Client: My target is a bacterial DUF2288 domain-containing protein: MPDLRAELIANLDESEWEWLIPHVKRDAVILVTPKLNLLDVGIAIAGDKISEVQQWIDQQLLAKPSTVQLGEWNANPNKRFSTLIIQPYVLIQEIPTTSE

The starting binder is a nanobody: QVQLVESGGGLVQAGGSLRLSCAASGFDPNIFLMAWFRRAPGKEREFVAAIMLRAGSTYYADSVKGRFTISRDHAKNTVSLQMNSLRPEDTAVYYCAAQGPGPLLGGGGNEFAYWGQGTRVTVSA

The two are predicted to dock like this:
Amino acid sequence: MPDLRAELIANLDESEWEWLIPHVKRDAVILVTPKLNLLDVGIAIAGDKISEVQQWIDQQLLAKPSTVQLGEWNANPNKRFSTLIIQPYVLIQEIPTTSE
Amino acid sequence: QVQLVESGGGLVQAGGSLRLSCAASGFDPNIFLMAWFRRAPGKEREFVAAIMLRAGSTYYADSVKGRFTISRDHAKNTVSLQMNSLRPEDTAVYYCAAQGPGPLLGGGGNEFAYWGQGTRVTVSA
Repeated sequence: MPDLRAELIANLDESEWEWLIPHVKRDAVILVTPKLNLLDVGIAIAGDKISEVQQWIDQQLLAKPSTVQLGEWNANPNKRFSTLIIQPYVLIQEIPTTSE
Repeated sequence: QVQLVESGGGLVQAGGSLRLSCAASGFDPNIFLMAWFRRAPGKEREFVAAIMLRAGSTYYADSVKGRFTISRDHAKNTVSLQMNSLRPEDTAVYYCAAQGPGPLLGGGGNEFAYWGQGTRVTVSA
């Protein structure tokens, strides 16, 4: 495998919800379950591993944010997410916290 | 203002183990990613492993996946790299790095603004 993993590590970020809103409006945000490794998902998408990605979608491990989630996050625009940009998509993952 | 100091390097035989540590001082709460890179003689610096400090998620280069483990000790403000099943091709100077603002904010190994001096790991056949 070429150095795709090394290339994609450069696209990891930590973003506030406020930054993500424009990307939701263009329908580019994919919510990744905390059960999956964000970089592994990005590699599968960038590597066109259609079967693996479809399996995750079918299991609801990858999804668009729900209307309820968007409402909750709009009420807390400082909420932070792990973010991985795989053009044209923005993959996001909620950061687990013990302070909820 | 953040300073990174690596330790734990040394000489080890193939199949052996070493644990590297990276102590950070001058904490910057905006740092979210710390990583290990390595440089073998005559080669470019390459990514080894990374950890997102708040999320706890870990990432590995394919060449070390399953053999190396990156971890964080919140109490001591350190990041460690447990290296098992070492091979001669793992011989390199290992650098601890933390993300920071670069000329192009938003990614890249060259956007790691804070670097340690490195610790040498030699794996003999």

Where does it sit?

Consultant: The interfaces are model-generated and the binding effects predicted by scoring them, so nothing here is measured. Numbering is sequential along each chain, with no antibody scheme. The binder's framework and CDR2 cover target A6, I9, L12 and L39, and binder D62 pairs with target R5. CDR1 and CDR2 also meet an acidic target strand carrying D13 and E14.

Client: Binder R54, in CDR2, forms a salt bridge with target E14, near target R80. Is R54S a predicted gain, loss or neutral for binding?

Consultant: A loss, so the starting design remains the current lead. Serine yields no reliable pose. The salt bridge probably outweighs any repulsion from target R80.

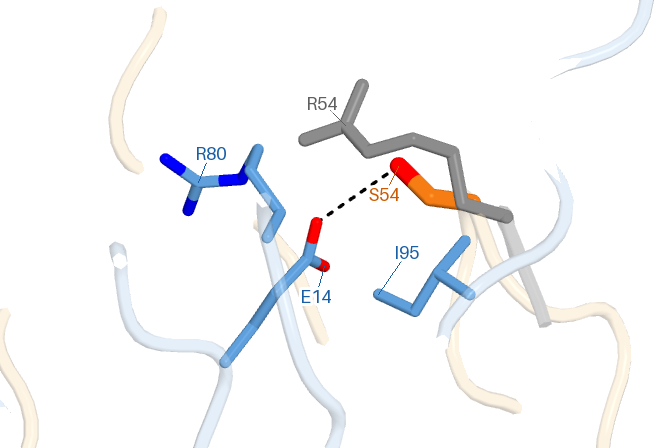
R54S with target E14, R80 and I95, showing the old side chain in gray, the new in orange and target residues in blue. Only one of the repeated predictions is pictured each time, with dashes for its possible hydrogen bonds; the discussion ignores those that don't recur across predictions.

Client: Binder M52, also in CDR2, rests against target S82. Should the M52L variant bind worse than the current lead?

Consultant: Yes, it is predicted to be worse. Its placement is uncertain; branched leucine may fit poorly where flexible methionine lies.

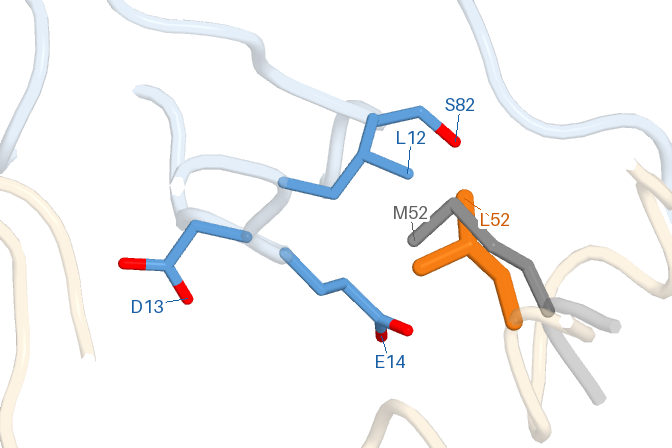
M52L with target L12, D13, E14 and S82.

Client: Binder G100 and P101, in CDR3, make no consistent target contact. What's the likely effect of G100V with P101R?

Consultant: Likely a gain in binding, and this becomes the current lead. V100 still makes no lasting contact, but R101 hydrogen-bonds to the backbone of target E14, despite lying near target R80. Binder R54 adds packing against target R80 and I95. The contacts suggest arginine helps, but this variant cannot separate the substitutions.

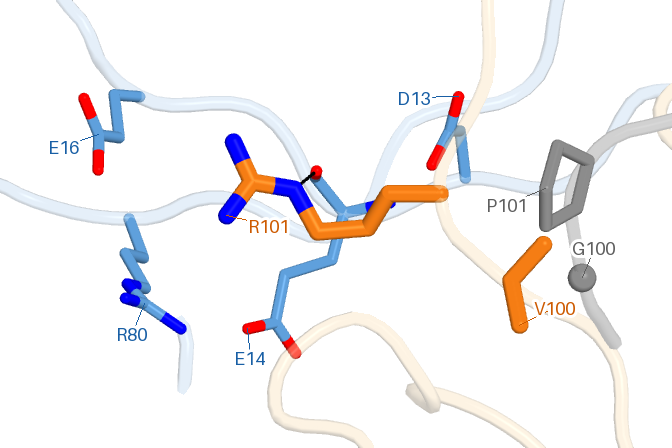
G100V and P101R with target D13, E14, E16 and R80, the old binder overlaid on the new pose.

Client: Binder L104, in CDR3, only grazes target W19. Briefly: L104F and binding?

Consultant: It is predicted to impair it greatly, and no dependable pose emerges. A rigid ring may be too bulky here.

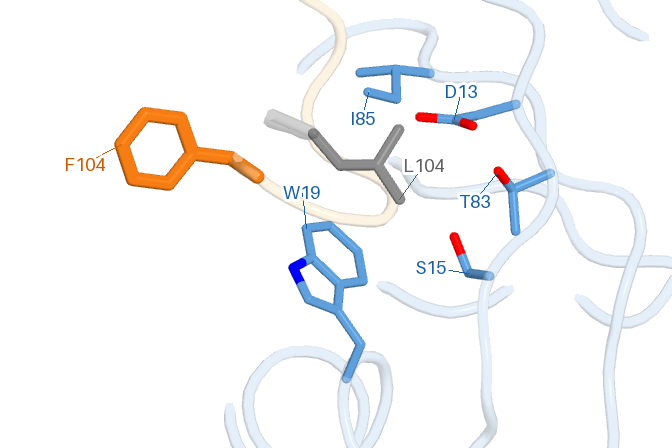
L104F overlaid on the earlier pose, with target D13, S15, W19, T83 and I85.

Client: Binder N110, further along CDR3, brushes target A10. How would you label N110W: gain, loss or neutral?

Consultant: A large predicted loss, without a trustworthy pose. Tryptophan may crowd the loop, though so faint an original contact explains little.

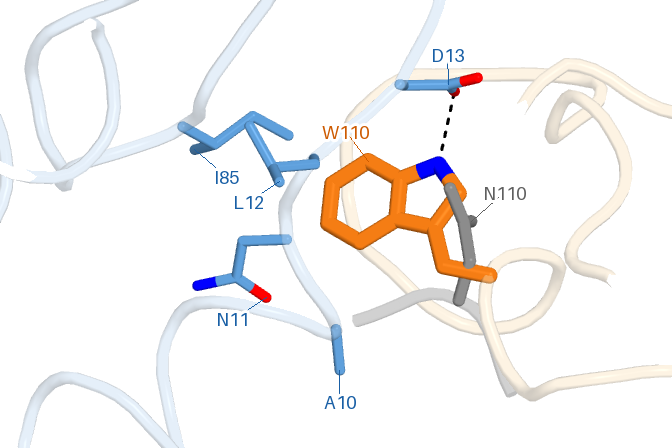
N110W with target A10, N11, L12, D13 and I85.

Client: Binder L33, in CDR1, lies against target L12. In deciding what to keep, should we expect L33E to bind worse?

Consultant: Yes, far worse in the prediction, which cannot place it confidently. Putting a charge against a hydrophobic leucine is probably costly.

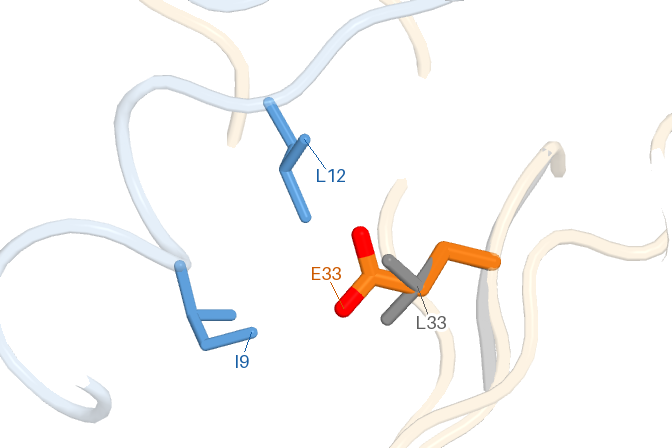
L33E overlaid on the earlier pose, with target I9 and L12.

Client: Binder P103, in CDR3, has no stable target contact. What is P103R likely to do?

Consultant: Likely a large gain in binding, so it joins G100V and P101R in the current lead. The backbone of R103 hydrogen-bonds to target D13. Binder R101 gains a salt bridge with target E16 and packing against target R80, while binder M52 reaches target L12. Proline lacks a backbone NH, so replacing it may supply a donor and let the loop settle. Whether arginine specifically is needed is untested.

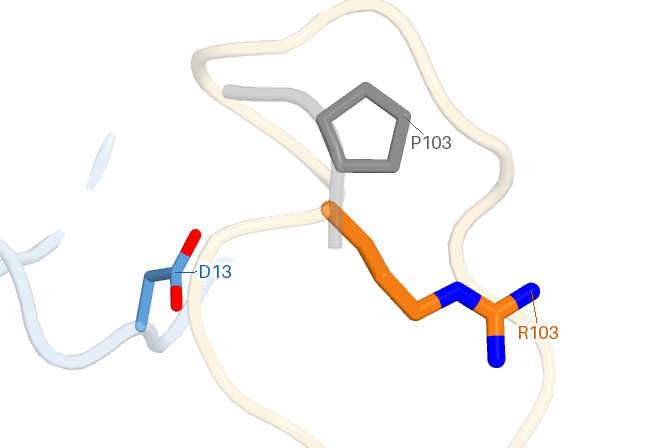
P103R with target D13.

Client: Binder R101 now lies against target E14, E16, W19 and R80, with that salt bridge to E16. Briefly: the reversal R101P and binding?

Consultant: It is expected to impair it. Proline only skims target D13, E14 and R80, and binder M52 loses target L12, although binder L104 finds new packing. With V100 unchanged, this supports a contribution from the arginine itself.

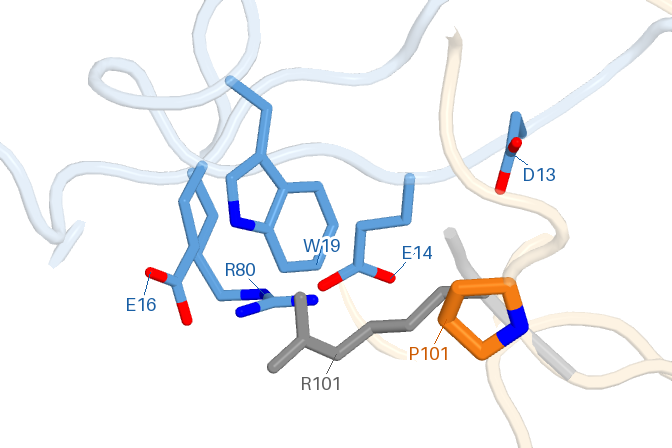
R101P with target D13, E14, E16, W19 and R80.

Client: Next to that arginine, the backbone of binder G102 hydrogen-bonds to target D13. Is R101K with G102L a gain, loss or neutral?

Consultant: A predicted loss. K101 pairs with target D13 and bonds to the backbone of target E14, while L102 holds no contact. The pose shifts, bringing binder L105 to target E16 but taking binder F32 off target E14. Losing either arginine's reach or glycine's flexibility could be responsible.

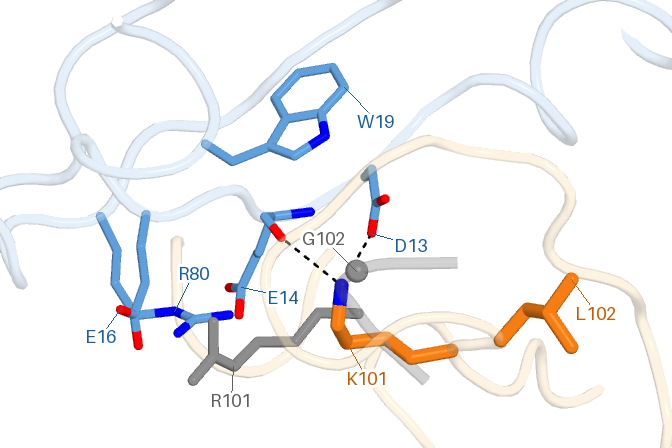
R101K and G102L with target D13, E14, E16, W19 and R80.

Client: Take R101K alone, changing only the binder residue that pairs with target E16. Should it bind worse than the current lead?

Consultant: Yes, it is predicted to be far worse. Lysine packs and pairs with target E14, losing target E16 and W19. Positive charge alone seems insufficient; arginine's broad, flat end may be what spans this patch.

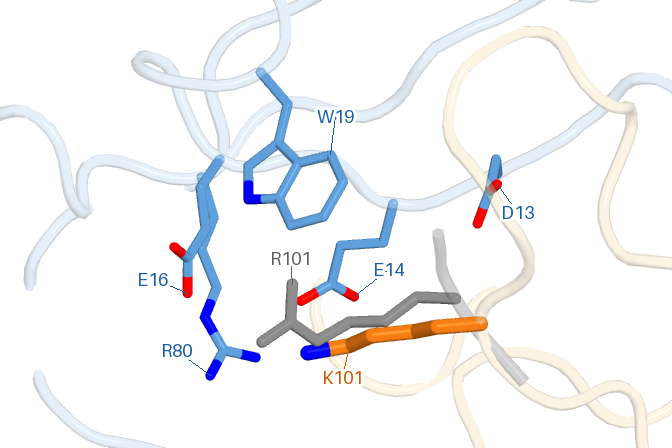
R101K with target D13, E14, E16, W19 and R80.

Client: What's the likely effect of R101H, putting a ring where the binder's arginine meets target E14, E16, W19 and R80?

Consultant: Likely a large loss in binding. Histidine hydrogen-bonds to target D13 and the backbone of target E14, but binder G102 loses its own bond to D13. Shorter and mostly neutral, histidine probably cannot replace the salt bridge to target E16.

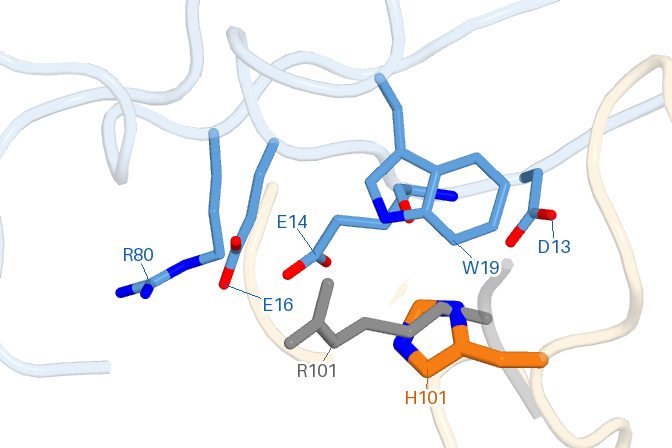
R101H with target D13, E14, E16, W19 and R80.

Client: Binder F32, in CDR1, covers target L12, D13 and E14, adjoining the patch under binder R101. In short: F32H with R101N, and binding?

Consultant: The pair is predicted to impair it. H32 touches the same residues as phenylalanine, whereas N101 keeps only target E14. That points toward the missing arginine, though neither substitution is isolated.

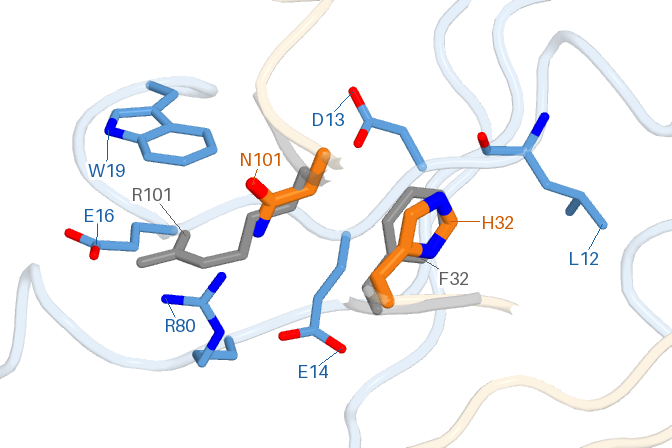
F32H and R101N with target L12, D13, E14, E16, W19 and R80.

Client: F32Y adds a hydroxyl to that same binder ring over target L12, D13 and E14. Gain, loss or neutral?

Consultant: A large computed loss, with no convincing pose. There may be no room or partner for the hydroxyl against the strand.

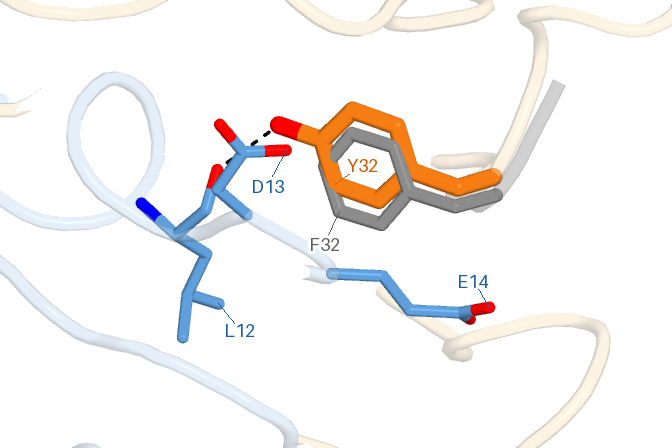
F32Y with target L12, D13 and E14.

Client: In the current lead, binder L104 touches target N11 and I85, and its backbone bonds to target D13. Should L104G bind worse?

Consultant: Yes, worse is the prediction. Glycine makes only glancing contact with target D13 and W19, and binder R101 loses its salt bridge to target E16. The leucine side chain may help anchor the whole loop.

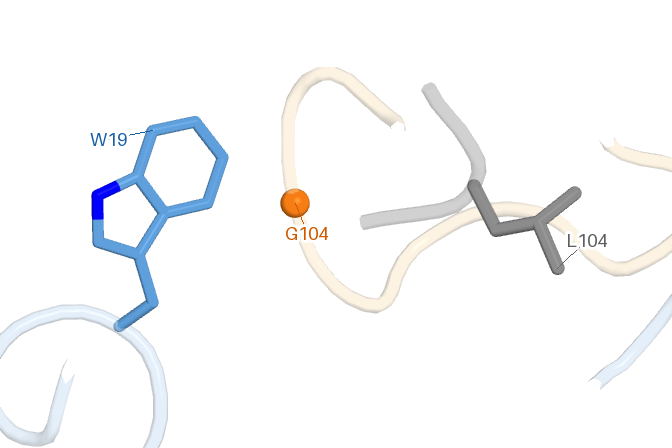
L104G with target W19, the old binder overlaid on the new pose.

Client: And the likely effect of L104M, replacing that binder leucine against target N11 and I85?

Consultant: Likely a gain in binding, making this the current lead. M104 keeps the backbone bond to target D13 and nestles against target W19, L20 and I85. Binder R101 and R103 gain hydrogen bonds to the target backbone at E14 and A10 respectively, although binder L105 loses target H23 and I85. A long, flexible, nonpolar chain seems to suit a patch that glycine leaves empty and that phenylalanine, tried in an earlier lead, may overcrowd.

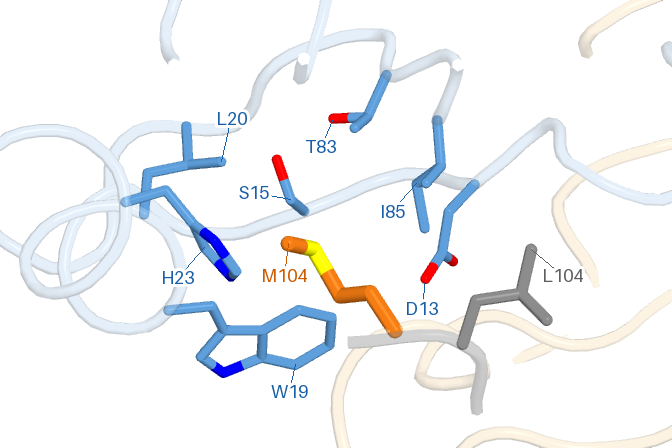
L104M with target D13, S15, W19, L20, H23, T83 and I85.

Client: Binder R54 still pairs with target E14, near target R80. Briefly: R54S in this background, and binding?

Consultant: It is predicted to impair it severely. Serine hardly reaches target E14 and I95, and binder R101 loses its bond to the target E14 backbone and its packing on target E16. R54 may therefore help position CDR3 as well as supplying a salt bridge.

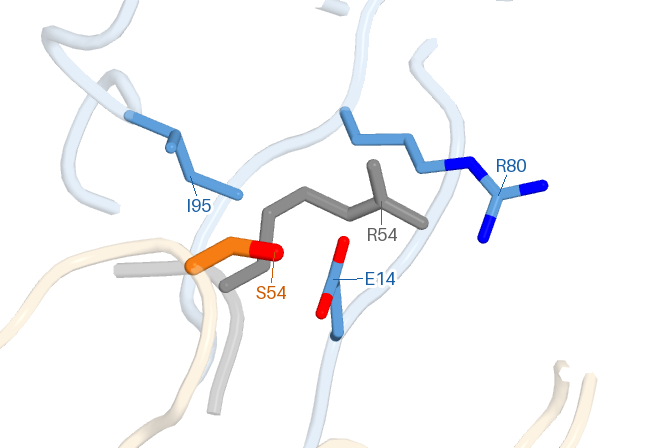
R54S with target E14, R80 and I95.

Client: Which design comes out best overall?

Consultant: The one carrying G100V, P101R, P103R and L104M. Its modelled interface is confident, and it is predicted to bind far better than the start: QVQLVESGGGLVQAGGSLRLSCAASGFDPNIFLMAWFRRAPGKEREFVAAIMLRAGSTYYADSVKGRFTISRDHAKNTVSLQMNSLRPEDTAVYYCAAQVRGRMLGGGGNEFAYWGQGTRVTVSA

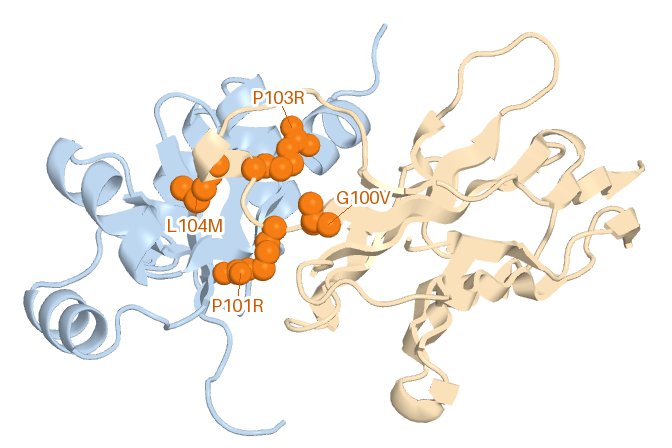
The whole final complex, with the target pale blue, the binder pale orange and side chains that differ from the start as orange spheres.

Client: What does this target want from a binder?

Consultant: The predictions favor arginines at binder positions 54 and 101, pairing with target E14 and E16. They favor a CDR3 backbone able to hydrogen-bond to target D13 from positions 102 to 104, with arginine over proline at 103, and flexible, hydrophobic methionine at 104 against target W19, L20 and I85. The value of binder V100 alone is unknown.

They also favor keeping the binder's nonpolar F32, L33 and M52 around target L12. Binder F47, Y59 and F112 cover target I9, and binder D62 pairs with target R5, though no variant tests these.

In the binder, they argue against shortening R54 or R101, even to lysine at 101, and against glutamate at 33, leucine at 52, a hydroxyl on the ring at 32, glycine at 104, and bulky aromatics at 104 or 110.